# Reading a nanobody interface with an electron transfer flavoprotein domain

The target is a Pseudomonadota protein containing an electron transfer flavoprotein alpha/beta-subunit N-terminal domain.

Its sequence, possibly a single domain: MKKQILVIAKCNKVEALRVGVGLTLLNDAVQIDVLGGIEDSPEIREQLEVVDFAEIPYALLDESASAYSRLAADVLRADVVYVI

The starting binder, a 116-residue nanobody: QVQLQESGGGLVQPGGSLRLSCAASGDVSSILTVGWYRQSPGKQRELVATIRFTGRTEHVYSVKGRFTISRENAKNAWYLQMNSLKPEDTGVYYCHALLLSLRESWGQGTQVTVSS

Modelled complex:
């Protein structure tokens, strides 16, 4: 049975993106929620290209009420949550 | 910051075509997503299409197959090719940029009028 995995990118966003990509190799559904903006770097751009190629959904969430509601909904839907 | 300038709007007959352009200046390297939005008279601004820096595009159902968002190879201009235009496509079209920092920029808009 396919698991719903949420990866919350908080502290190490490059690693969170890598983990999200790696988890799809196990045939599970992955959502990536990024908390806040991302510092632009070649490494980040490379990981976002991999994420888009793999068709992994991601969202950048600010500190708005609607963003917190989205995060809460994503957590409630997930079978497993990683915070990175 | 990023500044956006739209062009290419105008008056066109039903079934016609227009190509909208969005030119960006400033710190354009941080743009994650460019989008086109439109606002019809008396309605709220609505999304039409997006393109990510990776080239991945999405179009809303009502324009799919008729409109195509694209990016110039030099990476500081974007286009919306609009074919098979209908009167319901009439409105002000806005270019929008979302940066990796979560900052946003909007153009001032360009008028598209589809009328016989």
């Amino acid at each position: 049975m396919k698991k719903q995995i949420l990866v919350i990118a908080k502290c190490n966003k490059v690693e969170a993106l890598r983990v999200g990509v790696g988890l799809t190799l196990l045939n599970d559904a992955v959502q990536i929620d990024v908390l806040g903006g991302i510092e632009d770097s070649p490494e980040i751009r490379e990981q976002l290209e991999v994420v888009d190629f793999a068709e992994i959904p991601y969202a950048l969430l600010d500190e708005s009420a609607s963003a917190y509601s989205r995060l809460a909904a994503d957590v409630l839907r997930a079978d497993v949550v990683y915070v990175i | 910051q990023v500044q956006l300038q739209e062009s290419g709007g105008g008056l066109v007959q039903p079934g016609g075509s227009l190509r909208l352009s969005c030119a960006a200046s400033g710190d354009v390297s941080s743009i994650l997503t460019v989008g086109w939005y439109r606002q019809s008279p008396g309605k709220q601004r609505e999304l039409v299409a997006t393109i990510r820096f990776t080239g991945r595009t999405e179009h809303v159902y009502s324009v799919k197959g008729r409109f195509t968002i694209s990016r110039e190879n030099a990476k500081n201009a974007w286009y919306l090719q609009m074919n098979s235009l209908k009167p319901e496509d009439t409105g002000v079209y806005y270019c929008h940029a979302l940066l990796l920092s979560l900052r946003e920029s909007w153009g001032q808009g360009t008028q598209v009028t589809v009328s016989s």

The target site spans a helical face (I44, R45, L48, E49, D52), strand residues (Y58, L60, L61) and loops (G36, G37, I38, D40, D62). Numbering runs sequentially along each chain, without an antibody scheme.

All structures and effects on binding here come from computation, not measurement. Each variant makes replacements in the parent sequence, meaning the best binder so far.

## R56I

What happens when a CDR2 arginine becomes isoleucine?

Prediction: The variant outperforms the parent sequence in silico, and R56I is carried forward. Arginine lies against target D52 and E55, whereas isoleucine touches only D52. Binder R52 also loses contact with target Y58. These losses do not explain the gain, but positive charge appears dispensable here.

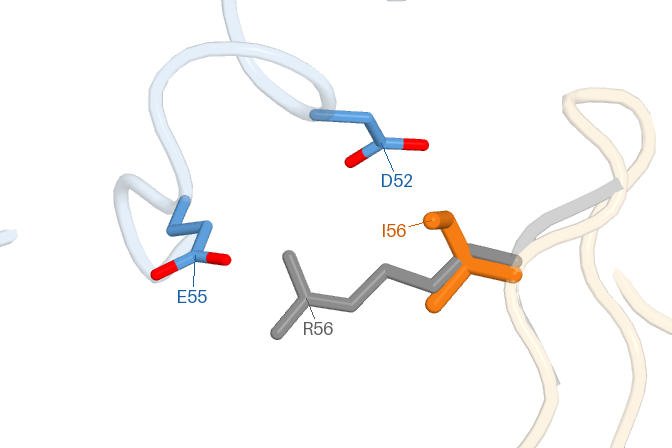
R56I, with the old side chain in gray, the new one in orange, and target D52 and E55 in blue. Each close-up shows one of several predicted models, with close polar atoms joined by dashes; the discussion ignores those that don't recur across predictions.

## L100F

How does an aromatic ring fare in place of this CDR3 leucine?

Prediction: The replacement is expected to reduce affinity. Both residues form a backbone-to-backbone hydrogen bond with target I38 and rest against I38 and D40. Phenylalanine also reaches target R45 and L48, and binder R52 regains target Y58. More contact need not mean a better fit.

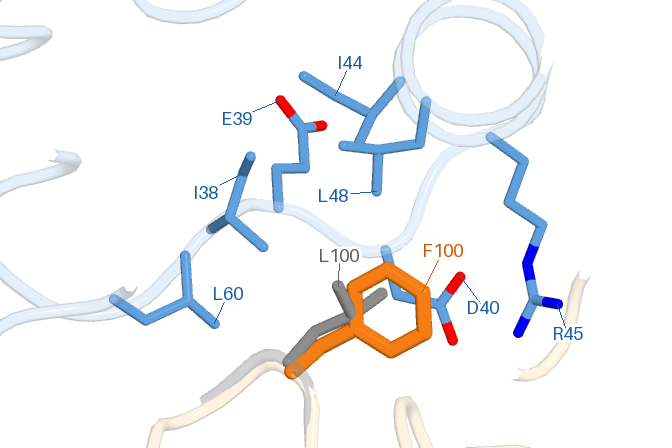
L100F among target I38, D40, R45 and L48.

## L100I

And if the same leucine becomes its isomer, isoleucine?

Prediction: The variant underperforms badly in silico. No reliable binding arrangement emerges, where leucine had engaged target I38 and D40. Branching closer to the backbone may disturb the hydrogen bond to I38.

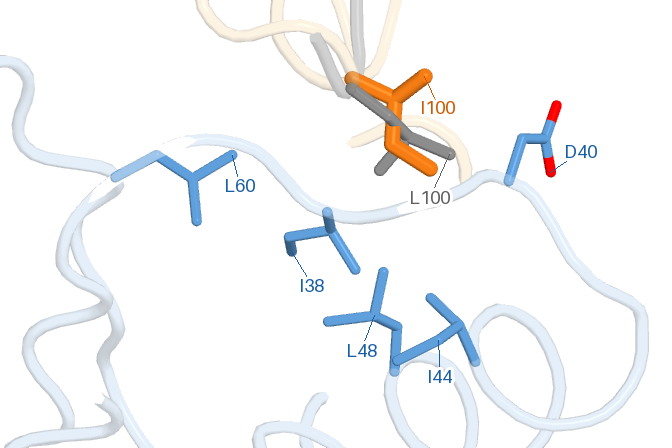
L100I near target I38, D40 and L48.

## F53M

What follows from trading a CDR2 phenylalanine for methionine?

Prediction: The predicted effect is strongly negative. The ring rests on target R45 and L48, while the methionine variant cannot be confidently placed. A flexible chain, though hydrophobic, may be a poor substitute for a flat surface.

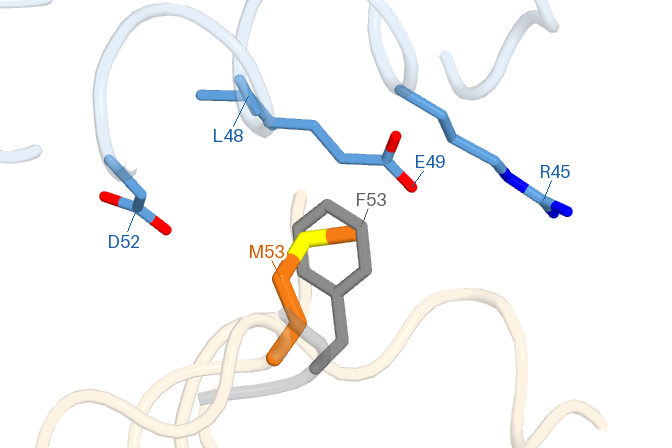
F53M beside target R45, L48, E49 and D52.

## T54L

What does leucine do in place of the neighboring threonine?

Prediction: Affinity is expected to fall sharply. Threonine touches target E49 and D52 and hydrogen-bonds to D52. Leucine is larger and lacks a hydroxyl, either of which could explain why the modelled complex becomes uncertain.

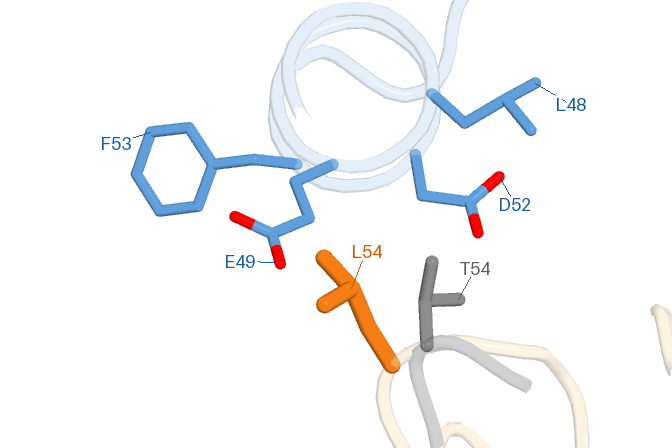
T54L with target L48, E49, D52 and F53.

## L102F

How is phenylalanine received farther along CDR3?

Prediction: It greatly underperforms leucine in silico. Binder L102 sits against target G36, G37, L60 and D62, and the variant finds no dependable fit. A ring may be too bulky so near the target backbone.

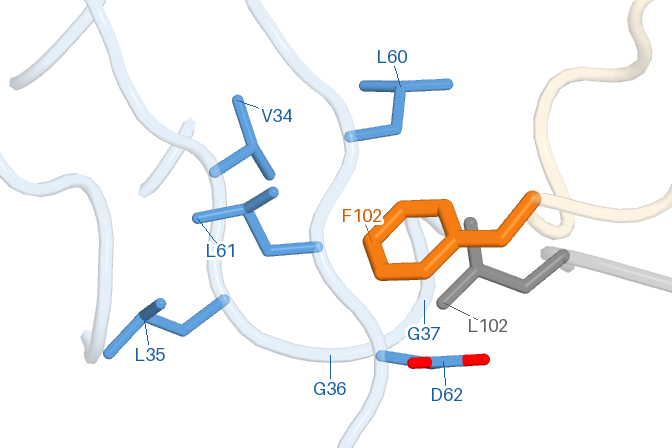
L102F near target G36, G37, L60 and D62.

## F53D and S101N

What comes of pairing aspartate in CDR2 with asparagine in CDR3?

Prediction: Together they are expected to reduce affinity substantially. In the parent sequence, F53 covers target R45 and L48, while S101 only grazes target G37 and I38. The variant's placement is unresolved, and the two effects cannot be separated.

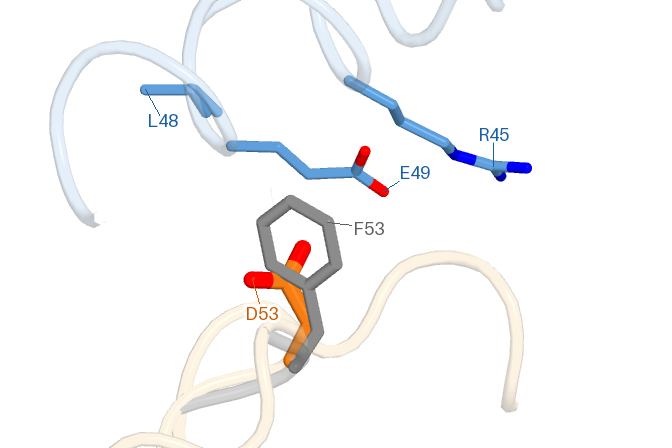
F53D overlaid on the earlier design's pose, with target R45, L48 and E49.

## R52Q and F53E

What if adjacent CDR2 positions become glutamine and glutamate?

Prediction: The computed effect is heavily negative, with no convincing complex. Glutamine cannot reproduce the salt bridge from binder R52 to target D52, and glutamate removes the ring facing target R45 and L48. Either could matter.

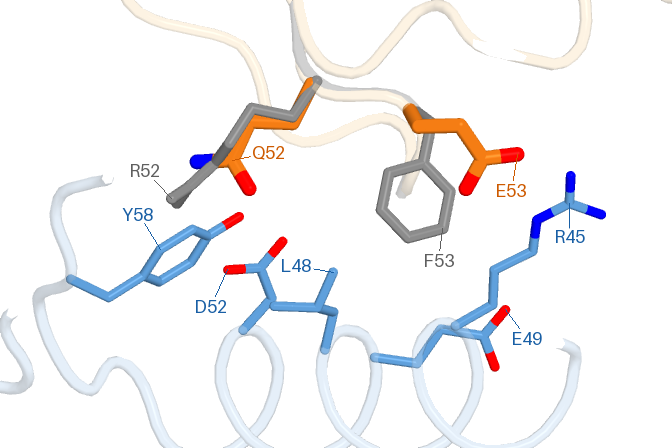
R52Q and F53E overlaid on the earlier design's pose, with target R45, L48, D52 and Y58.

## R52T

How does the binder respond when that arginine alone becomes threonine?

Prediction: It underperforms by a wide margin in silico. Its position on the target becomes uncertain, plausibly because a short, neutral side chain cannot form the salt bridge to target D52.

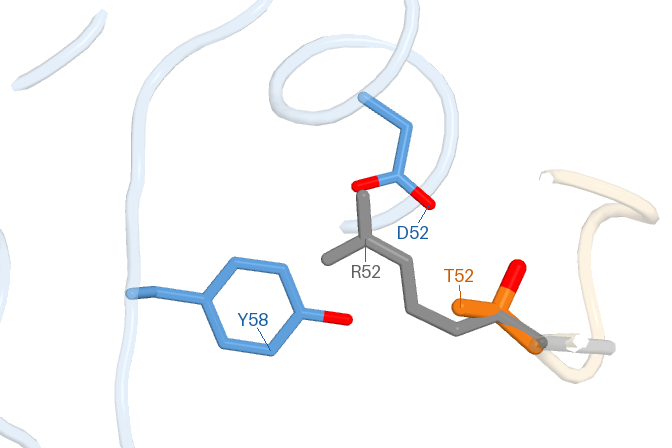
R52T overlaid on the earlier design's pose, with target D52 and Y58.

## F53E

And what does glutamate at binder position 53 do alone?

Prediction: A large reduction in affinity is expected, even without R52Q. An acid might seem a natural partner for target R45, yet no trustworthy arrangement appears. Covering target L48 and the nonpolar stem of R45 probably matters more than pairing charges.

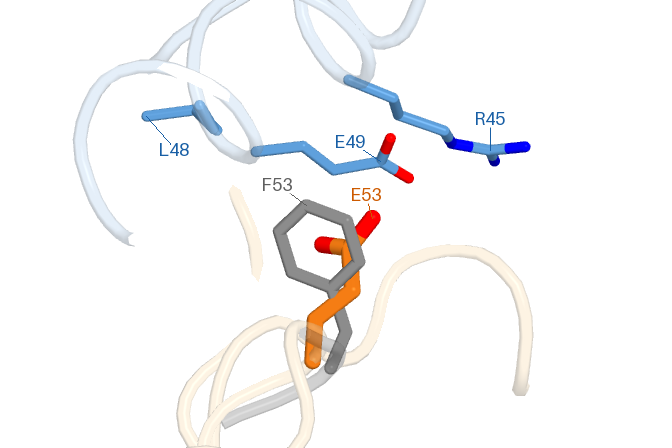
F53E overlaid on the earlier design's pose, with target R45, L48 and E49.

## F53Y and T54L

What happens with tyrosine and leucine side by side in CDR2?

Prediction: The pair severely underperforms in silico. The original residues meet target R45, L48, E49 and D52, but the new contacts cannot be assigned. T54L alone is already strongly unfavorable, so this says little about tyrosine.

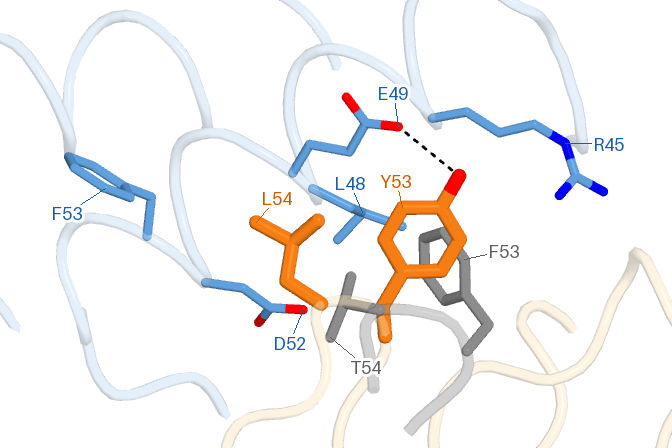
F53Y and T54L beside target R45, L48, E49 and D52.

## L32F

What does a leucine-to-phenylalanine replacement do in CDR1?

Prediction: It is expected to enhance affinity, and L32F joins the parent sequence. Leucine touches target L60, while phenylalanine spans both Y58 and L60. Binder S30 and I31 gain backbone hydrogen bonds to target R45, and binder R52 gains a hydrogen bond to target Y58. The broader ring may suit this hydrophobic strand surface and help seat CDR1.

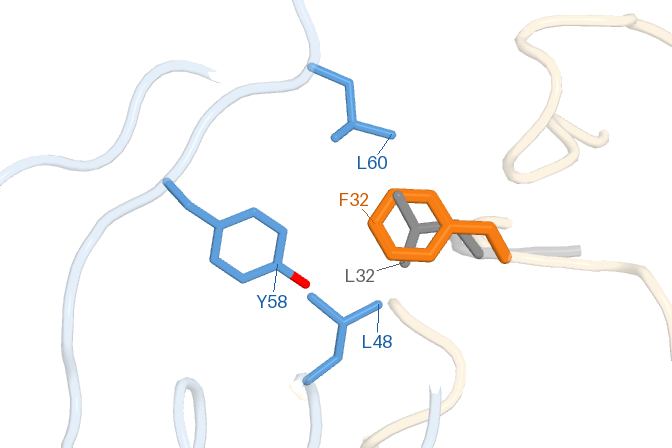
L32F with target L48, Y58 and L60.

## S29D and I56F

How does aspartate in CDR1 combine with phenylalanine in CDR2?

Prediction: The predicted effect is positive, and both replacements are kept. Binder position 29 retains its backbone hydrogen bond to target R45, and position 56 still leans on target D52. These unchanged contacts leave the gain unexplained, and neither replacement can be credited alone.

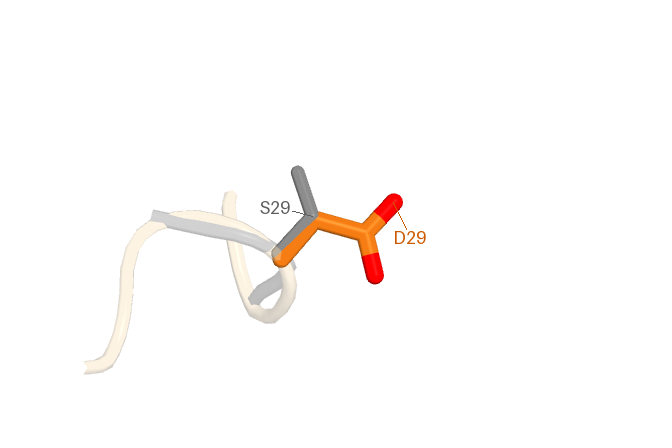
S29D, with no target residue close enough to be drawn.

## F53L

What about leucine at binder position 53?

Prediction: Modelled affinity drops steeply. Phenylalanine now contacts target R45, L48 and E49, whereas leucine makes no lasting contact. Binder T54 picks up target L48, but binder S30 and I31 lose their hydrogen bonds to target R45. The ring may help hold that arginine where CDR1 can reach it.

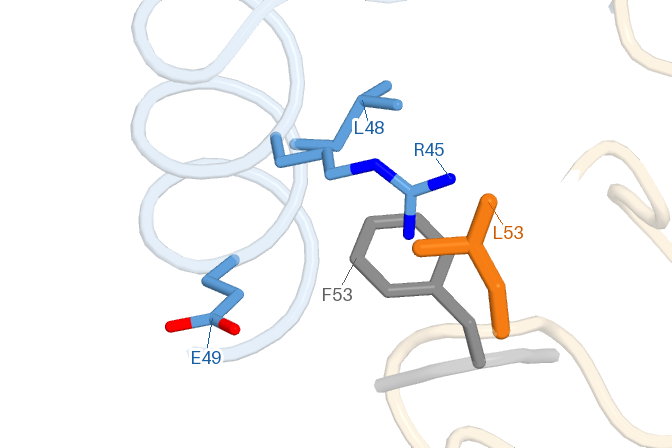
F53L beside target R45, L48 and E49.

## S30V

What changes when a CDR1 serine becomes valine?

Prediction: The variant falls far behind the parent sequence in silico. Valine touches target D40, but the backbone hydrogen bonds to target R45 vanish at binder positions 29, 30 and 31. A branched side chain may reshape the loop, so even a residue that binds through its backbone can be sensitive to replacement.

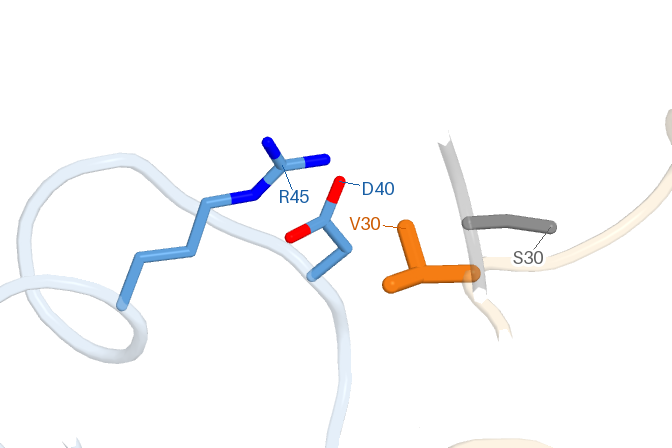
S30V near target D40 and R45.

## R52V and L100F

How do valine in CDR2 and phenylalanine in CDR3 fare together?

Prediction: Their predicted effect is negative. Valine gives up the salt bridge and only brushes target D52 and Y58. Binder F100 keeps the target I38 and D40 contacts but exchanges L48 for R45. Binder F32 and T54 gain target L48, while binder S30 and I31 lose their bonds to target R45, suggesting a shifted interface.

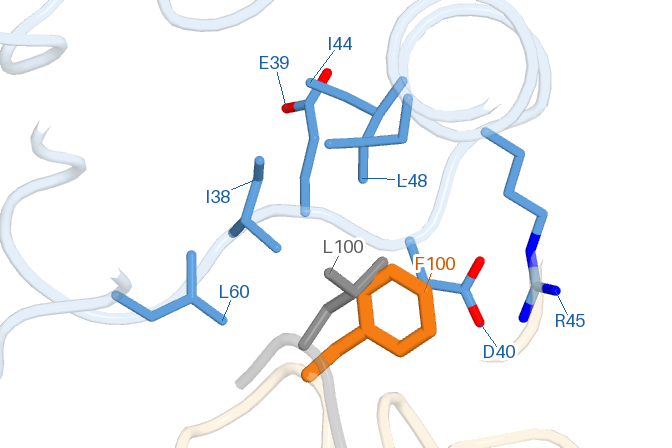
L100F with target I38, D40, R45 and L48.

## R52V

What does that valine do by itself?

Prediction: It is expected to reduce affinity greatly. Without arginine's salt bridge to target D52 and contact with Y58, the binder has no well-defined placement. L100F apparently softens this loss in the previous variant, though the contacts do not show why.

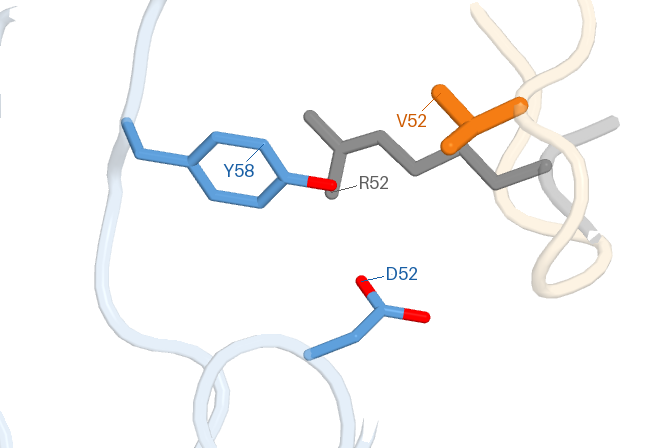
R52V beside target D52 and Y58.

## S101Y

What if the small serine between the CDR3 leucines becomes tyrosine?

Prediction: The predicted effect is large and negative. Serine scarcely meets target G37 and I38, yet tyrosine leaves no credible complex. A lightly contacting position may still lack room for a ring.

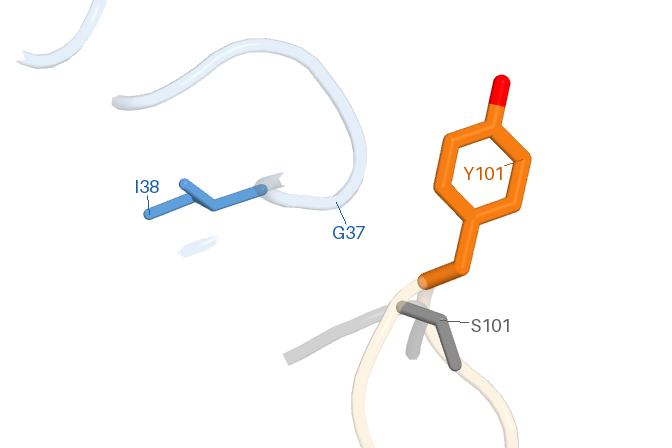
S101Y overlaid on the earlier design's pose, with target G37 and I38.

## D29S and R52T

What results from restoring serine in CDR1 while placing threonine in CDR2?

Prediction: The variant strongly underperforms in silico. In the parent sequence, D29 bonds to target R45 and R52 engages target D52 and Y58, but the variant cannot be reliably positioned. R52T alone fares similarly in an earlier parent sequence, so the contribution of D29S remains unknown.

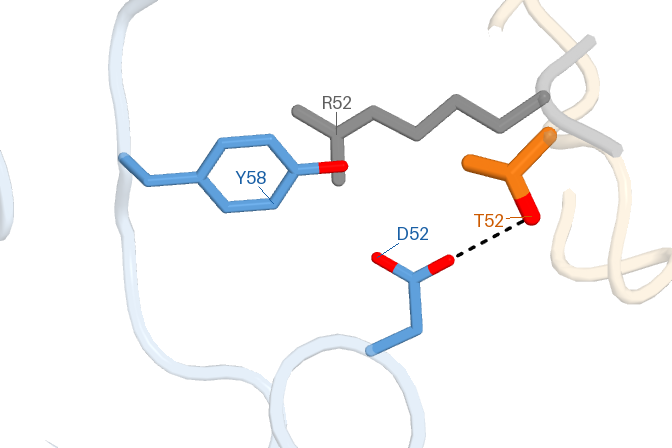
R52T near target D52 and Y58.

## What this target wants from a binder

The best design carries S29D, L32F and R56F, the last by way of R56I. It far outperforms the starting nanobody in silico, and its predicted interface is moderately confident.

Its sequence: QVQLQESGGGLVQPGGSLRLSCAASGDVDSIFTVGWYRQSPGKQRELVATIRFTGFTEHVYSVKGRFTISRENAKNAWYLQMNSLKPEDTGVYYCHALLLSLRESWGQGTQVTVSS

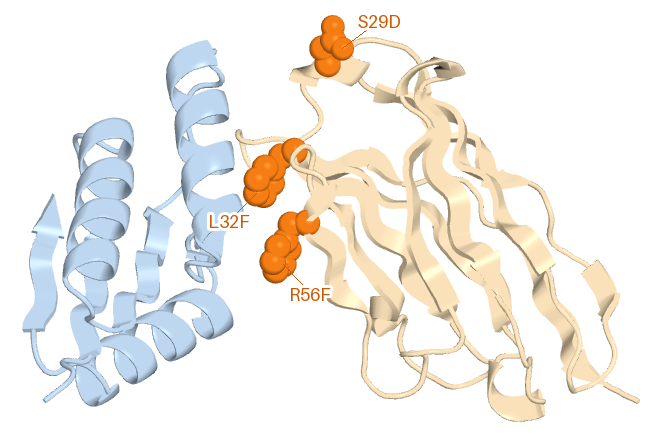
The final complex, with the target in pale blue, the binder in pale orange, and side chains that differ from the start as orange spheres.

Along the target helix, the predictions favor binder R52 and T54 as polar partners for target D52, and binder F53 as a flat cover for target R45, L48 and E49. Binder position 56 accepts a hydrophobic side chain.

In CDR1, they favor F32 against target Y58 and L60, with serine at binder position 30 and the backbone of positions 29 to 31 bonded to target R45. In CDR3, they favor L100 and L102 against the target loops, with L100 bonded through its backbone to target I38 and a small S101 between them.

The predictions disfavor removing the binder's R52 charge, putting acids or aliphatic chains at 53, and using leucine at 54, valine at 30, isoleucine at 100 or aromatic rings at 100 to 102.